Engineer: The target is glycine cleavage system H protein: MAEKEKLYFTNEHEWIEVISEDYVRIGISDYAVEQLGDVVFVELPAVNDTMKKEEGFATVESVKSSSDIYGPVEGTIVKVNDSLEDEPEKLNDAPFSAGWIVEVQVSGQLNTEEWMDAKTYDEFVSE
The starting nanobody, numbered sequentially along its chain, is: EVQLVESGGGLVQAGGSLRLFCAASGFTIKKAGIAWLRQAPGKRREWVADIYPNNNTYYADSVKDRFTISRDNAKNTVSLQMNSLKPEDTAIYFCARIRPSVFGRNRGNDEAYDYWGQGTQVTVSS

A model of the two together, with the target as the first chain:
């Protein structure tokens, strides 16, 4: 079973890995990176920043364009993938693994029903 | 061939209700993001509401709590229930398919959509 099949996805192409009931890892999908092209810069948040649903927490810049990444949960950012400062191409090369962006301590309850599973997401982007 | 066809428009009194339908062919509506937009005479087209797979729905502030977007997968349609209608809701209403490649929240840009219906007129009399 591919690692992608265990992830949840938003309509803004963020992925969410549920590590525990109050802890998640977040990145952007291979489809998102394919649309952006070669990533040249990632504007990362700081540890202890508050994440709010539907608000941008980071920015990805490619040669062609720039896109905000939106928070899928309410919580506190507890880890940031600092390697993306020096190696932003990790988003291109390994979006679901080395290209992770933040880990978040979730406030309140997770609601995975508001996200797409991998099958639904693949159908959404396949058009 | 992808097509979107709106229906259900008409003349309605202020305070009344109307239900619009968007029939899709050439693709499965369940798998797509679908939006309603409207254009009043002399104004720019504005985003009204959209619905995504997993039934996430979003609404413009001007219609929030009065309009409801929903999807009927069996009929391959999206509908817009419009309650408590006001004269300022008078417009041509379009349904459109949202490009999955579009990032961000700006739904007012026509380039966010790859297919459009021809529109249906809604007129709200005082």
């Amino acid at each position: 079973m591919a690692e992608k099949e265990k992830l949840y996805f938003t309509n803004e192409h963020e992925w969410i890995e549920v590590i525990s009931e109050d802890y998640v890892r977040i990145g952007i999908s291979d489809y998102a990176v394919e649309q952006l092209g070669d990533v040249v810069f990632v504007e990362l948040p700081a540890v202890n920043d508050t994440m709010k649903k539907e608000e941008g927490f980071a920015t990805v810049e490619s040669v062609k364009s720039s896109s905000d990444i939106y928070g899928p949960v309410e919580g506190t950012i507890v880890k940031v993938n600092d390697s993306l400062e020096d190696e932003p191409e990790k988003l291109n090369d390994a979006p679901f693994s080395a290209g992770w962006i933040v880990e978040v301590q979730v406030s309140g309850q997770l609601n995975t029903e508001e996200w797409m599973d991998a099958k639904t997401y693949d159908e959404f982007v396949s058009e | 061939e992808v097509q979107l066809v709106e229906s259900g428009g008409g003349l309605v009194q202020a305070g009344g209700s109307l239900r619009l339908f968007c029939a899709a062919s050439g693709f499965t509506i369940k798998k797509a993001g679908i939006a309603w937009l409207r254009q009043a005479p002399g104004k720019r087209r504005e985003w009204v509401a959209d619905i995504y797979p997993n039934n996430n729905t979003y609404y413009a502030d001007s219609v929030k709590d009065r309009f409801t977007i929903s999807r009927d997968n069996a009929k391959n349609t999206v509908s817009l229930q419009m309650n408590s209608l006001k004269p300022e809701d008078t417009a041509i209403y379009f349904c459109a398919r949202i490009r999955p490649s579009v990032f961000g929240r700006n739904r007012g840009n026509d380039e966010a959509y790859d297919y459009w219906g021809q529109g249906t007129q809604v007129t709200v009399s005082s």

Analyst: All structures and binding effects here are computed predictions rather than laboratory measurements.

Engineer: If I introduce Gly104Lys/Arg105Lys into the binder's CDR3, what happens to binding?

Analyst: Predicted binding decreases sharply. In the starting design, Gly104's backbone hydrogen-bonds to target Glu12, while Arg105 forms salt bridges with target Glu12 and Glu54 and rests against Tyr70. The candidate has no reliable bound structure, so contacts cannot explain the loss. The starting design remains the parent sequence.

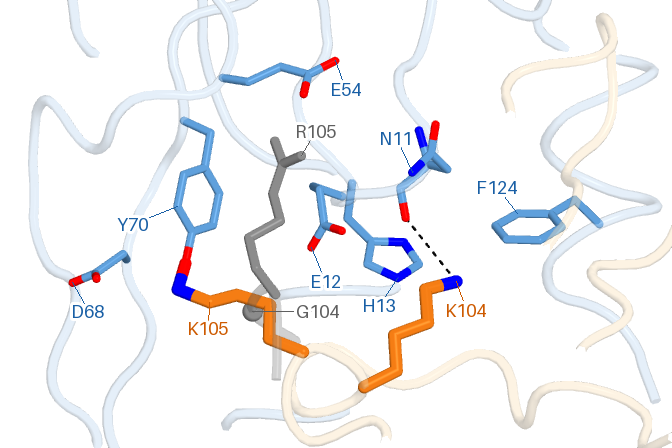
Gly104Lys/Arg105Lys near target Glu12, Glu54 and Tyr70, with old side chains gray, new ones orange and target residues blue. These views use one predicted model apiece and draw its polar contacts as dashes; the text counts only contacts that most of the models share.

Engineer: Is Lys31Val/Asn54Lys a weaker or stronger partner?

Analyst: Stronger, by prediction, and it becomes the parent sequence. In CDR1, Val31 keeps lysine's contact with target Glu123. In CDR2, Lys54 still lies against target Glu114, Trp115 and Met116 but loses asparagine's hydrogen bond to the Glu114 backbone. Binder Arg105 trades packing against target Glu12 for a bond to target Glu54's backbone. These mixed changes don't clearly explain the gain.

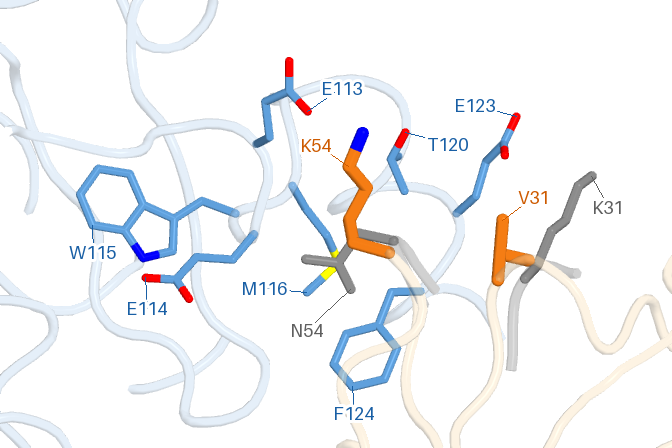
Lys31Val/Asn54Lys beside target Glu114, Trp115, Met116 and Glu123.

Engineer: How does Pro53Ser/Lys54Tyr affect the bound state?

Analyst: The modelled bound state is greatly destabilised. The parent's Pro53 sits against target Met116 and Phe124, with Lys54 alongside, whereas the candidate cannot be placed with confidence. Losing proline's rigid, nonpolar ring may unsettle CDR2, though the bulky tyrosine could also be responsible.

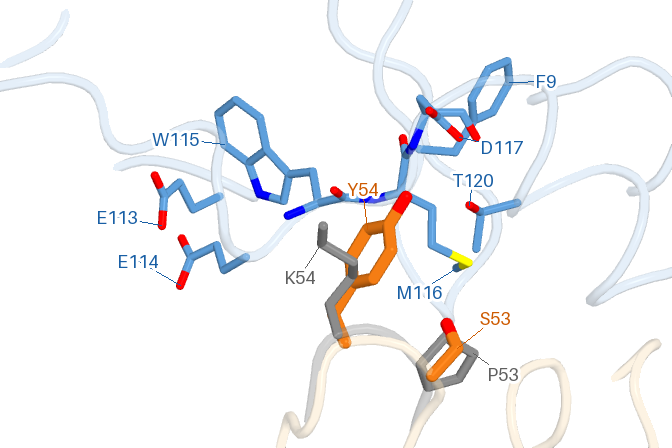
Pro53Ser/Lys54Tyr laid onto the parent's pose, near target Glu114, Trp115 and Met116.

Engineer: Does Lys54Gln/Phe103Gly/Gly104Arg tend to improve or spoil binding?

Analyst: It is predicted to improve it, and all three edits carry forward. Gln54 keeps lysine's packing and adds a hydrogen bond to target Glu113's backbone. Gly103 gives up phenylalanine's contacts with target His13, Ala32, Gln35, Leu36 and Ser67. Arg104 retains the backbone bond to target Glu12 and adds salt bridges to target Glu12 and Glu54, while binder Ser101 settles against target Tyr31. Matching that acidic patch with a positive charge plausibly helps offset the lost ring.

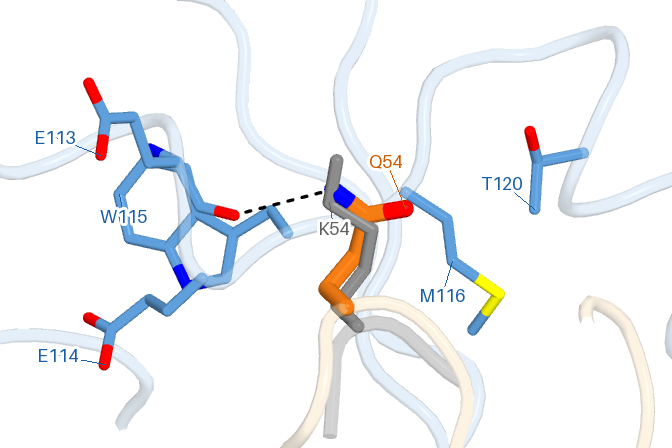
Lys54Gln beside target Glu113, Glu114, Trp115 and Met116.

Engineer: Should Ala32Ile/Pro100Tyr be considered a gain-of-binding candidate?

Analyst: No, it loses a great deal of predicted binding. The parent's Ala32, in CDR1, only grazes target Phe124. Pro100, in CDR3, nestles against target Phe124 and Val125 and hydrogen-bonds through its backbone to His13. No dependable complex emerges for the candidate, perhaps because larger side chains crowd this patch.

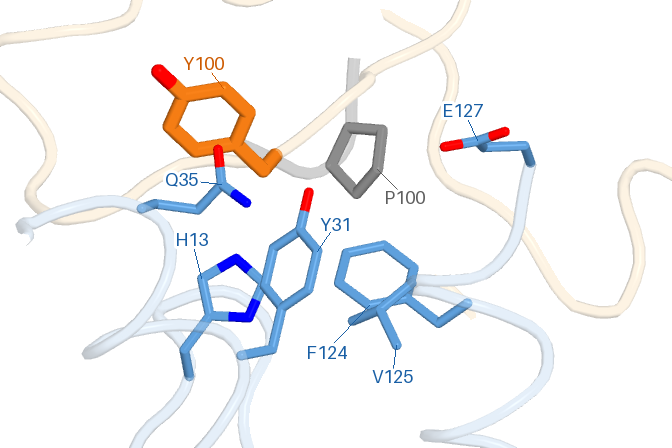
Pro100Tyr among target His13, Tyr31, Phe124 and Val125.

Engineer: Does binding survive Gly33Asn/Tyr58Arg intact?

Analyst: No, it is expected to weaken severely. In the parent, CDR1's Gly33 just brushes target Phe124, and CDR2's Tyr58 has only marginal contact with target Asn11 and Glu54. The candidate's placement is uncertain, and such light contacts don't explain so large a loss.

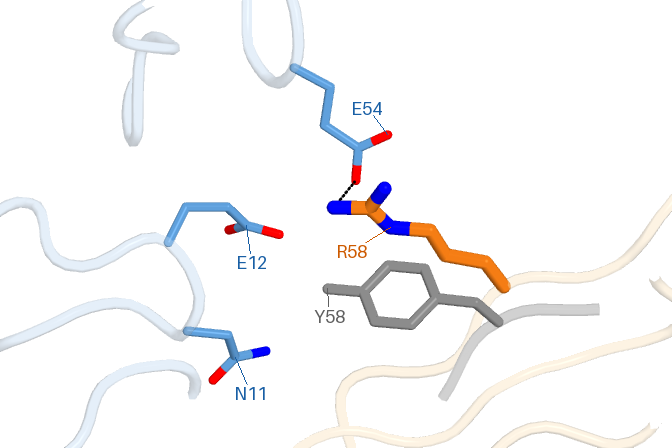
Tyr58Arg near target Asn11, Glu12 and Glu54.

Engineer: What happens to binding with Ile29Val/Val102Ala?

Analyst: Computed binding increases, making this the parent sequence. Neither position, in CDR1 and CDR3 respectively, touches the target consistently before or after. Binder Pro100 does gain contact with target Tyr31, so the smaller side chains may help indirectly, through loop shape.

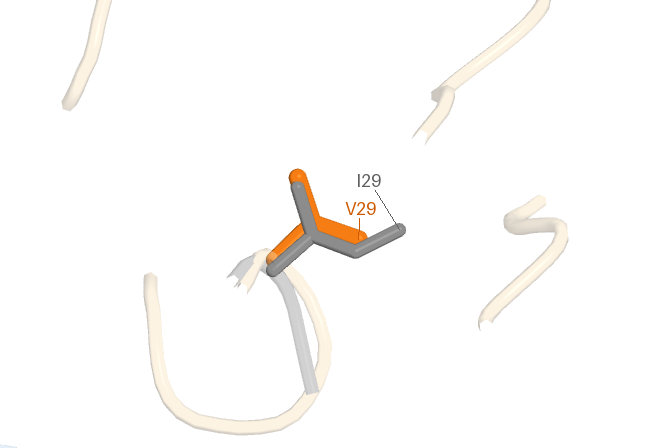
Ile29Val, with no target residue close enough to draw.

Engineer: Does Asn56Val/Asn106Leu make a weaker or stronger partner?

Analyst: Stronger, it appears from the predictions, and both edits stay. In CDR2, Asn56's hydrogen bond to the target Glu114 backbone gives way to valine packing against that residue, and binder Tyr58 now leans on target Glu54. Position 106, in CDR3, makes no lasting contact either way. A snugger CDR2 may contribute, but neither edit is isolated.

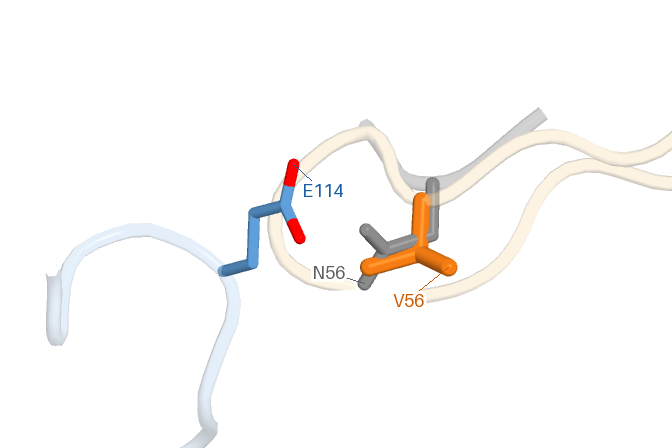
Asn56Val beside target Glu114.

Engineer: How would you characterise the impact of Ala32Val/Tyr58Asn on the bound state?

Analyst: The predicted complex is destabilised. Val32 skims target Phe124 just as alanine does. In this parent, Tyr58 hydrogen-bonds to target Asn11 and Glu54 and rests against the latter, whereas Asn58 holds no steady contact. Asparagine is probably too short to span the gap.

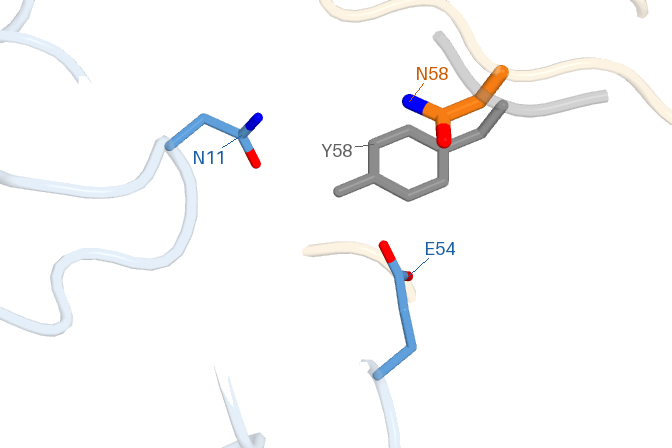
Tyr58Asn near target Asn11 and Glu54.

Engineer: Would Gln54Asn/Arg104Gly improve or spoil binding?

Analyst: It tends to spoil it in the predictions. Asn54 bonds to the backbones of target Glu113 and Trp115 but stops packing against Trp115 and Met116. Gly104 keeps only its backbone bond to target Glu12, losing arginine's salt bridges, its bond to target Glu54's backbone and its packing against Glu12 and Tyr70. Either edit could account for the decline.

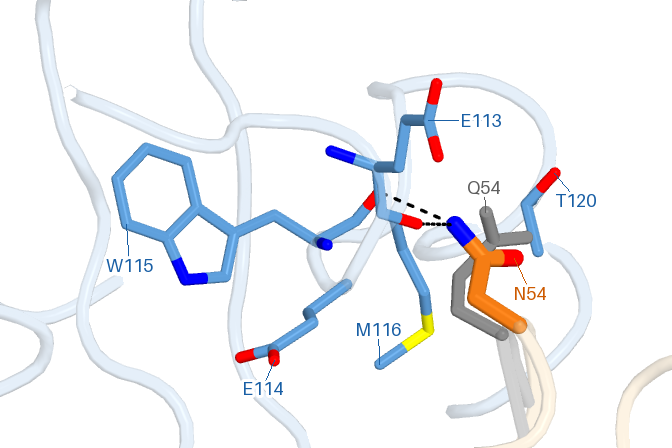
Gln54Asn beside target Glu113, Glu114, Trp115 and Met116.

Engineer: Does Val31His/Gly103Tyr/Arg104Ile count as a gain of binding?

Analyst: No, predicted binding falls steeply. His31 adds contact with target Thr120, and Tyr103 and Ile104 both lie against target Glu12, but isoleucine cannot form arginine's salt bridges. Binder Tyr58, Pro100 and Ser101 also lose packing against target Glu54, Phe124 and Tyr31, respectively. The new contacts apparently cannot repay those losses.

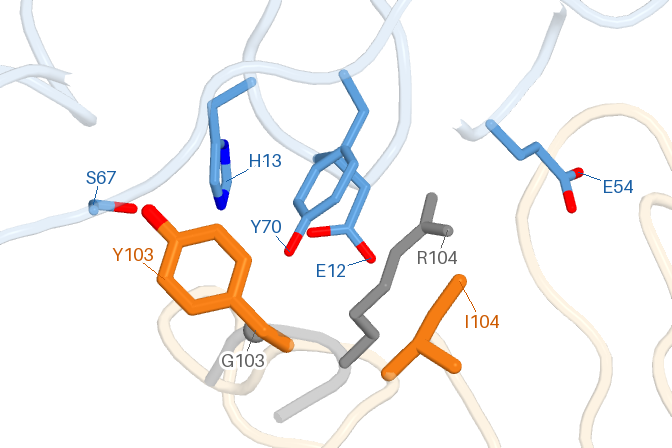
Gly103Tyr/Arg104Ile near target Glu12, Glu54 and Tyr70.

Engineer: Does binding come through Tyr52Leu/Arg104Gly intact?

Analyst: No, modelled binding weakens greatly. In CDR2, Tyr52 spans target Asn11 and Phe124, while leucine reaches only Asn11. Gly104 again forfeits the salt bridges, although binder Arg105 picks up contacts with target Tyr70 and the target Glu54 backbone. This drop exceeds that of Gln54Asn/Arg104Gly, suggesting that the aromatic contact with Phe124 matters.

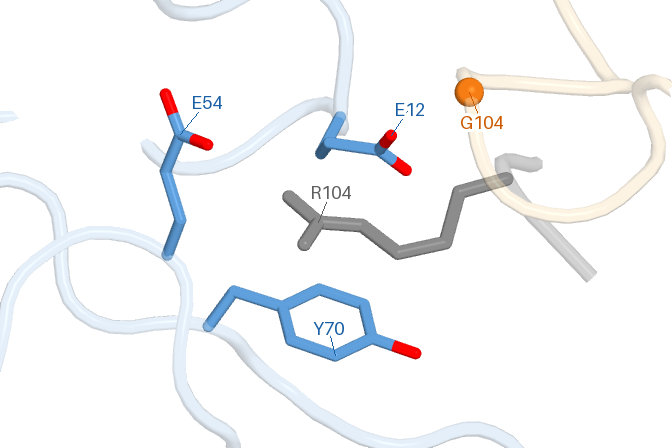
Arg104Gly beside target Glu12, Glu54 and Tyr70.

Engineer: Suppose I introduce Tyr52Asn/Pro100Leu/Arg104Met. What happens to binding?

Analyst: It is predicted to decrease substantially. The edits remove the Tyr52 and Pro100 rings that meet target Phe124, along with Arg104's charge at the acidic patch. With no trustworthy structure for the candidate, the loss cannot be divided among them.

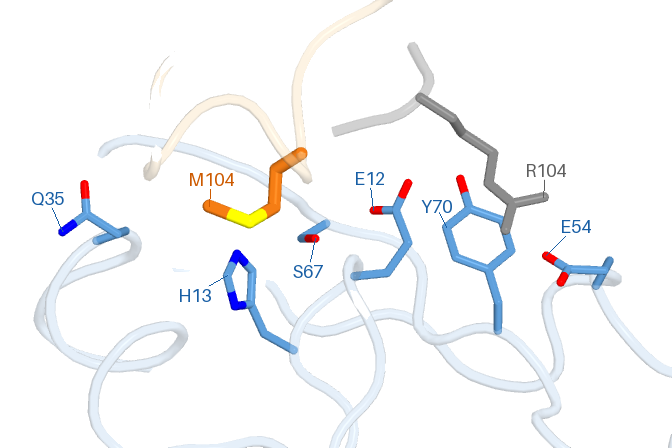
Arg104Met laid onto the parent's pose, near target Glu12, Glu54 and Tyr70.

Engineer: Is Tyr52Ile/Ser101Asp/Arg104Phe a weaker or stronger partner?

Analyst: Much weaker, by computation. The parent's Ser101 touches target Tyr31 and Gln35 and bonds to that tyrosine through its own backbone, while the candidate finds no convincing bound arrangement. Adding aspartate while removing arginine probably suits this acidic surface poorly, and Tyr52's ring is gone too.

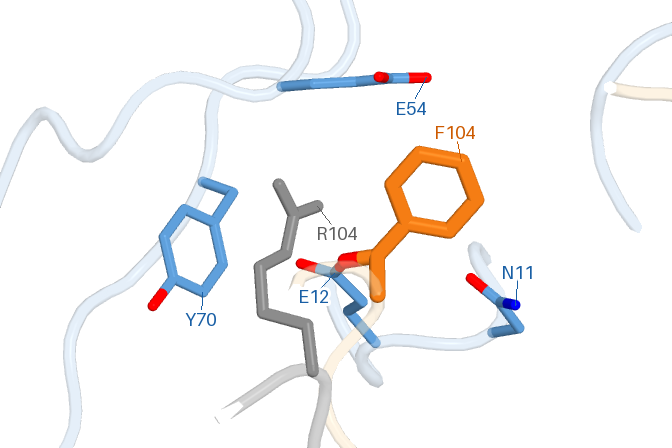
Arg104Phe near target Asn11, Glu12, Glu54 and Tyr70.

Engineer: What does Pro100Met/Arg104Asn do to the bound state?

Analyst: It strongly destabilises the computed complex. Met100 keeps proline's contacts, and Asn104 hydrogen-bonds to target Asn11 and Glu12 but forms no salt bridges. Binder Ser101 loses its hold on target Tyr31, and Gln54 its packing against target Trp115. Neutral hydrogen bonds may be a poor substitute for charge, and methionine may loosen the loop.

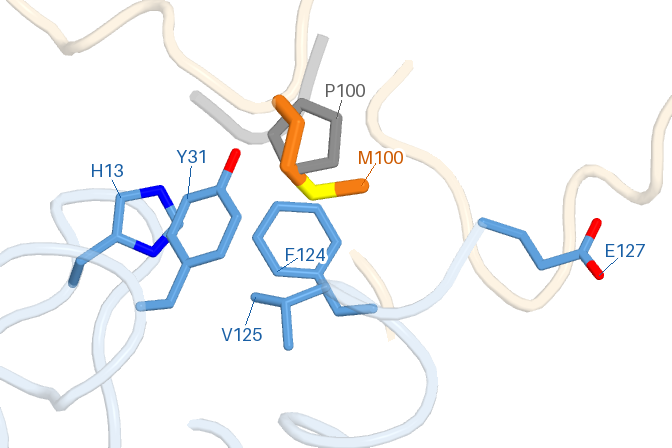
Pro100Met among target His13, Tyr31, Phe124 and Val125.

Engineer: Is Asn55Gly/Val56Asn/Gly103Leu likely to improve or spoil binding?

Analyst: It is expected to spoil it badly. Position 55 has no regular target contact in either form. Asn56 swaps valine's packing for a bond to target Glu114's backbone, Leu103 meets target Glu12, and binder Tyr58 loses its bond and packing with target Glu54. A shifted or more flexible CDR2 is one possible cause.

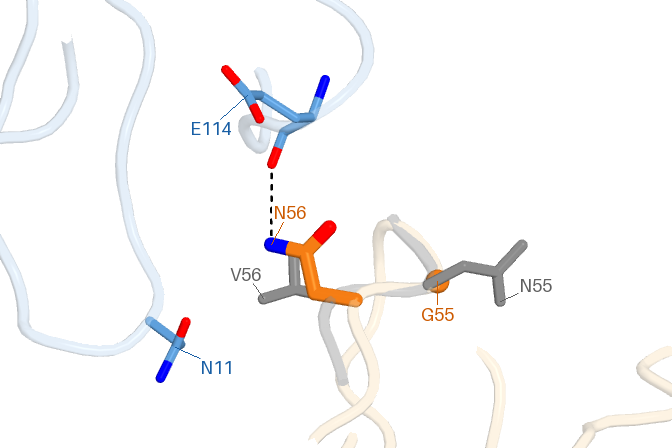
Asn55Gly/Val56Asn near target Asn11 and Glu114.

Engineer: Which design is best overall?

Analyst: The one carrying Ile29Val/Lys31Val/Asn54Gln/Asn56Val/Val102Ala/Phe103Gly/Gly104Arg/Asn106Leu. It has a confidently modelled interface and is predicted to bind far better than the start. Its sequence is: EVQLVESGGGLVQAGGSLRLFCAASGFTVKVAGIAWLRQAPGKRREWVADIYPQNVTYYADSVKDRFTISRDNAKNTVSLQMNSLKPEDTAIYFCARIRPSAGRRLRGNDEAYDYWGQGTQVTVSS

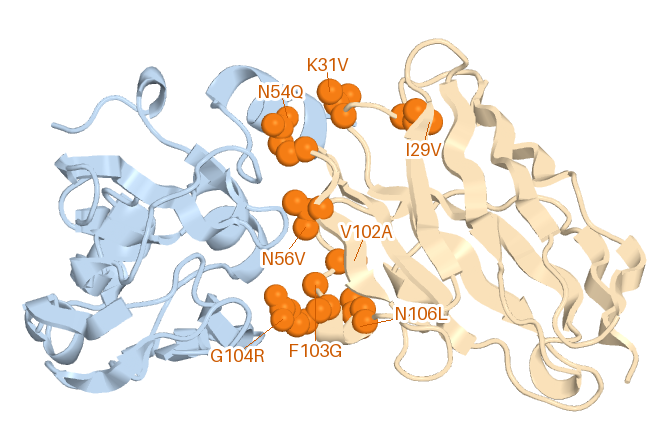
The whole final complex, with the target pale blue, the binder pale orange and side chains that differ from the start as orange spheres.

Engineer: What does this target want from a binder?

Analyst: The predictions favor arginine at binder position 104, facing target Glu12 and Glu54, with Arg105 pairing with target Asp68. They also favor rings around target Phe124, supplied by binder Tyr52, Pro53 and Pro100. The backbones of Pro100 and Ser101 bond to target His13 and Tyr31.

In CDR2, the favored Gln54 both hydrogen-bonds and packs along the target stretch from Glu113 to Met116, Val56 rests on target Glu114, and Tyr58 has the length to reach target Asn11 and Glu54. In CDR1, Val31 meets target Glu123. Small residues at binder positions 32, 33, 102 and 103 accompany the best results.

The predictions argue against removing Arg104's charge, replacing those rings, shortening Tyr58 or adding negative charge to CDR3. Because every candidate combines edits, each single-position preference remains an inference.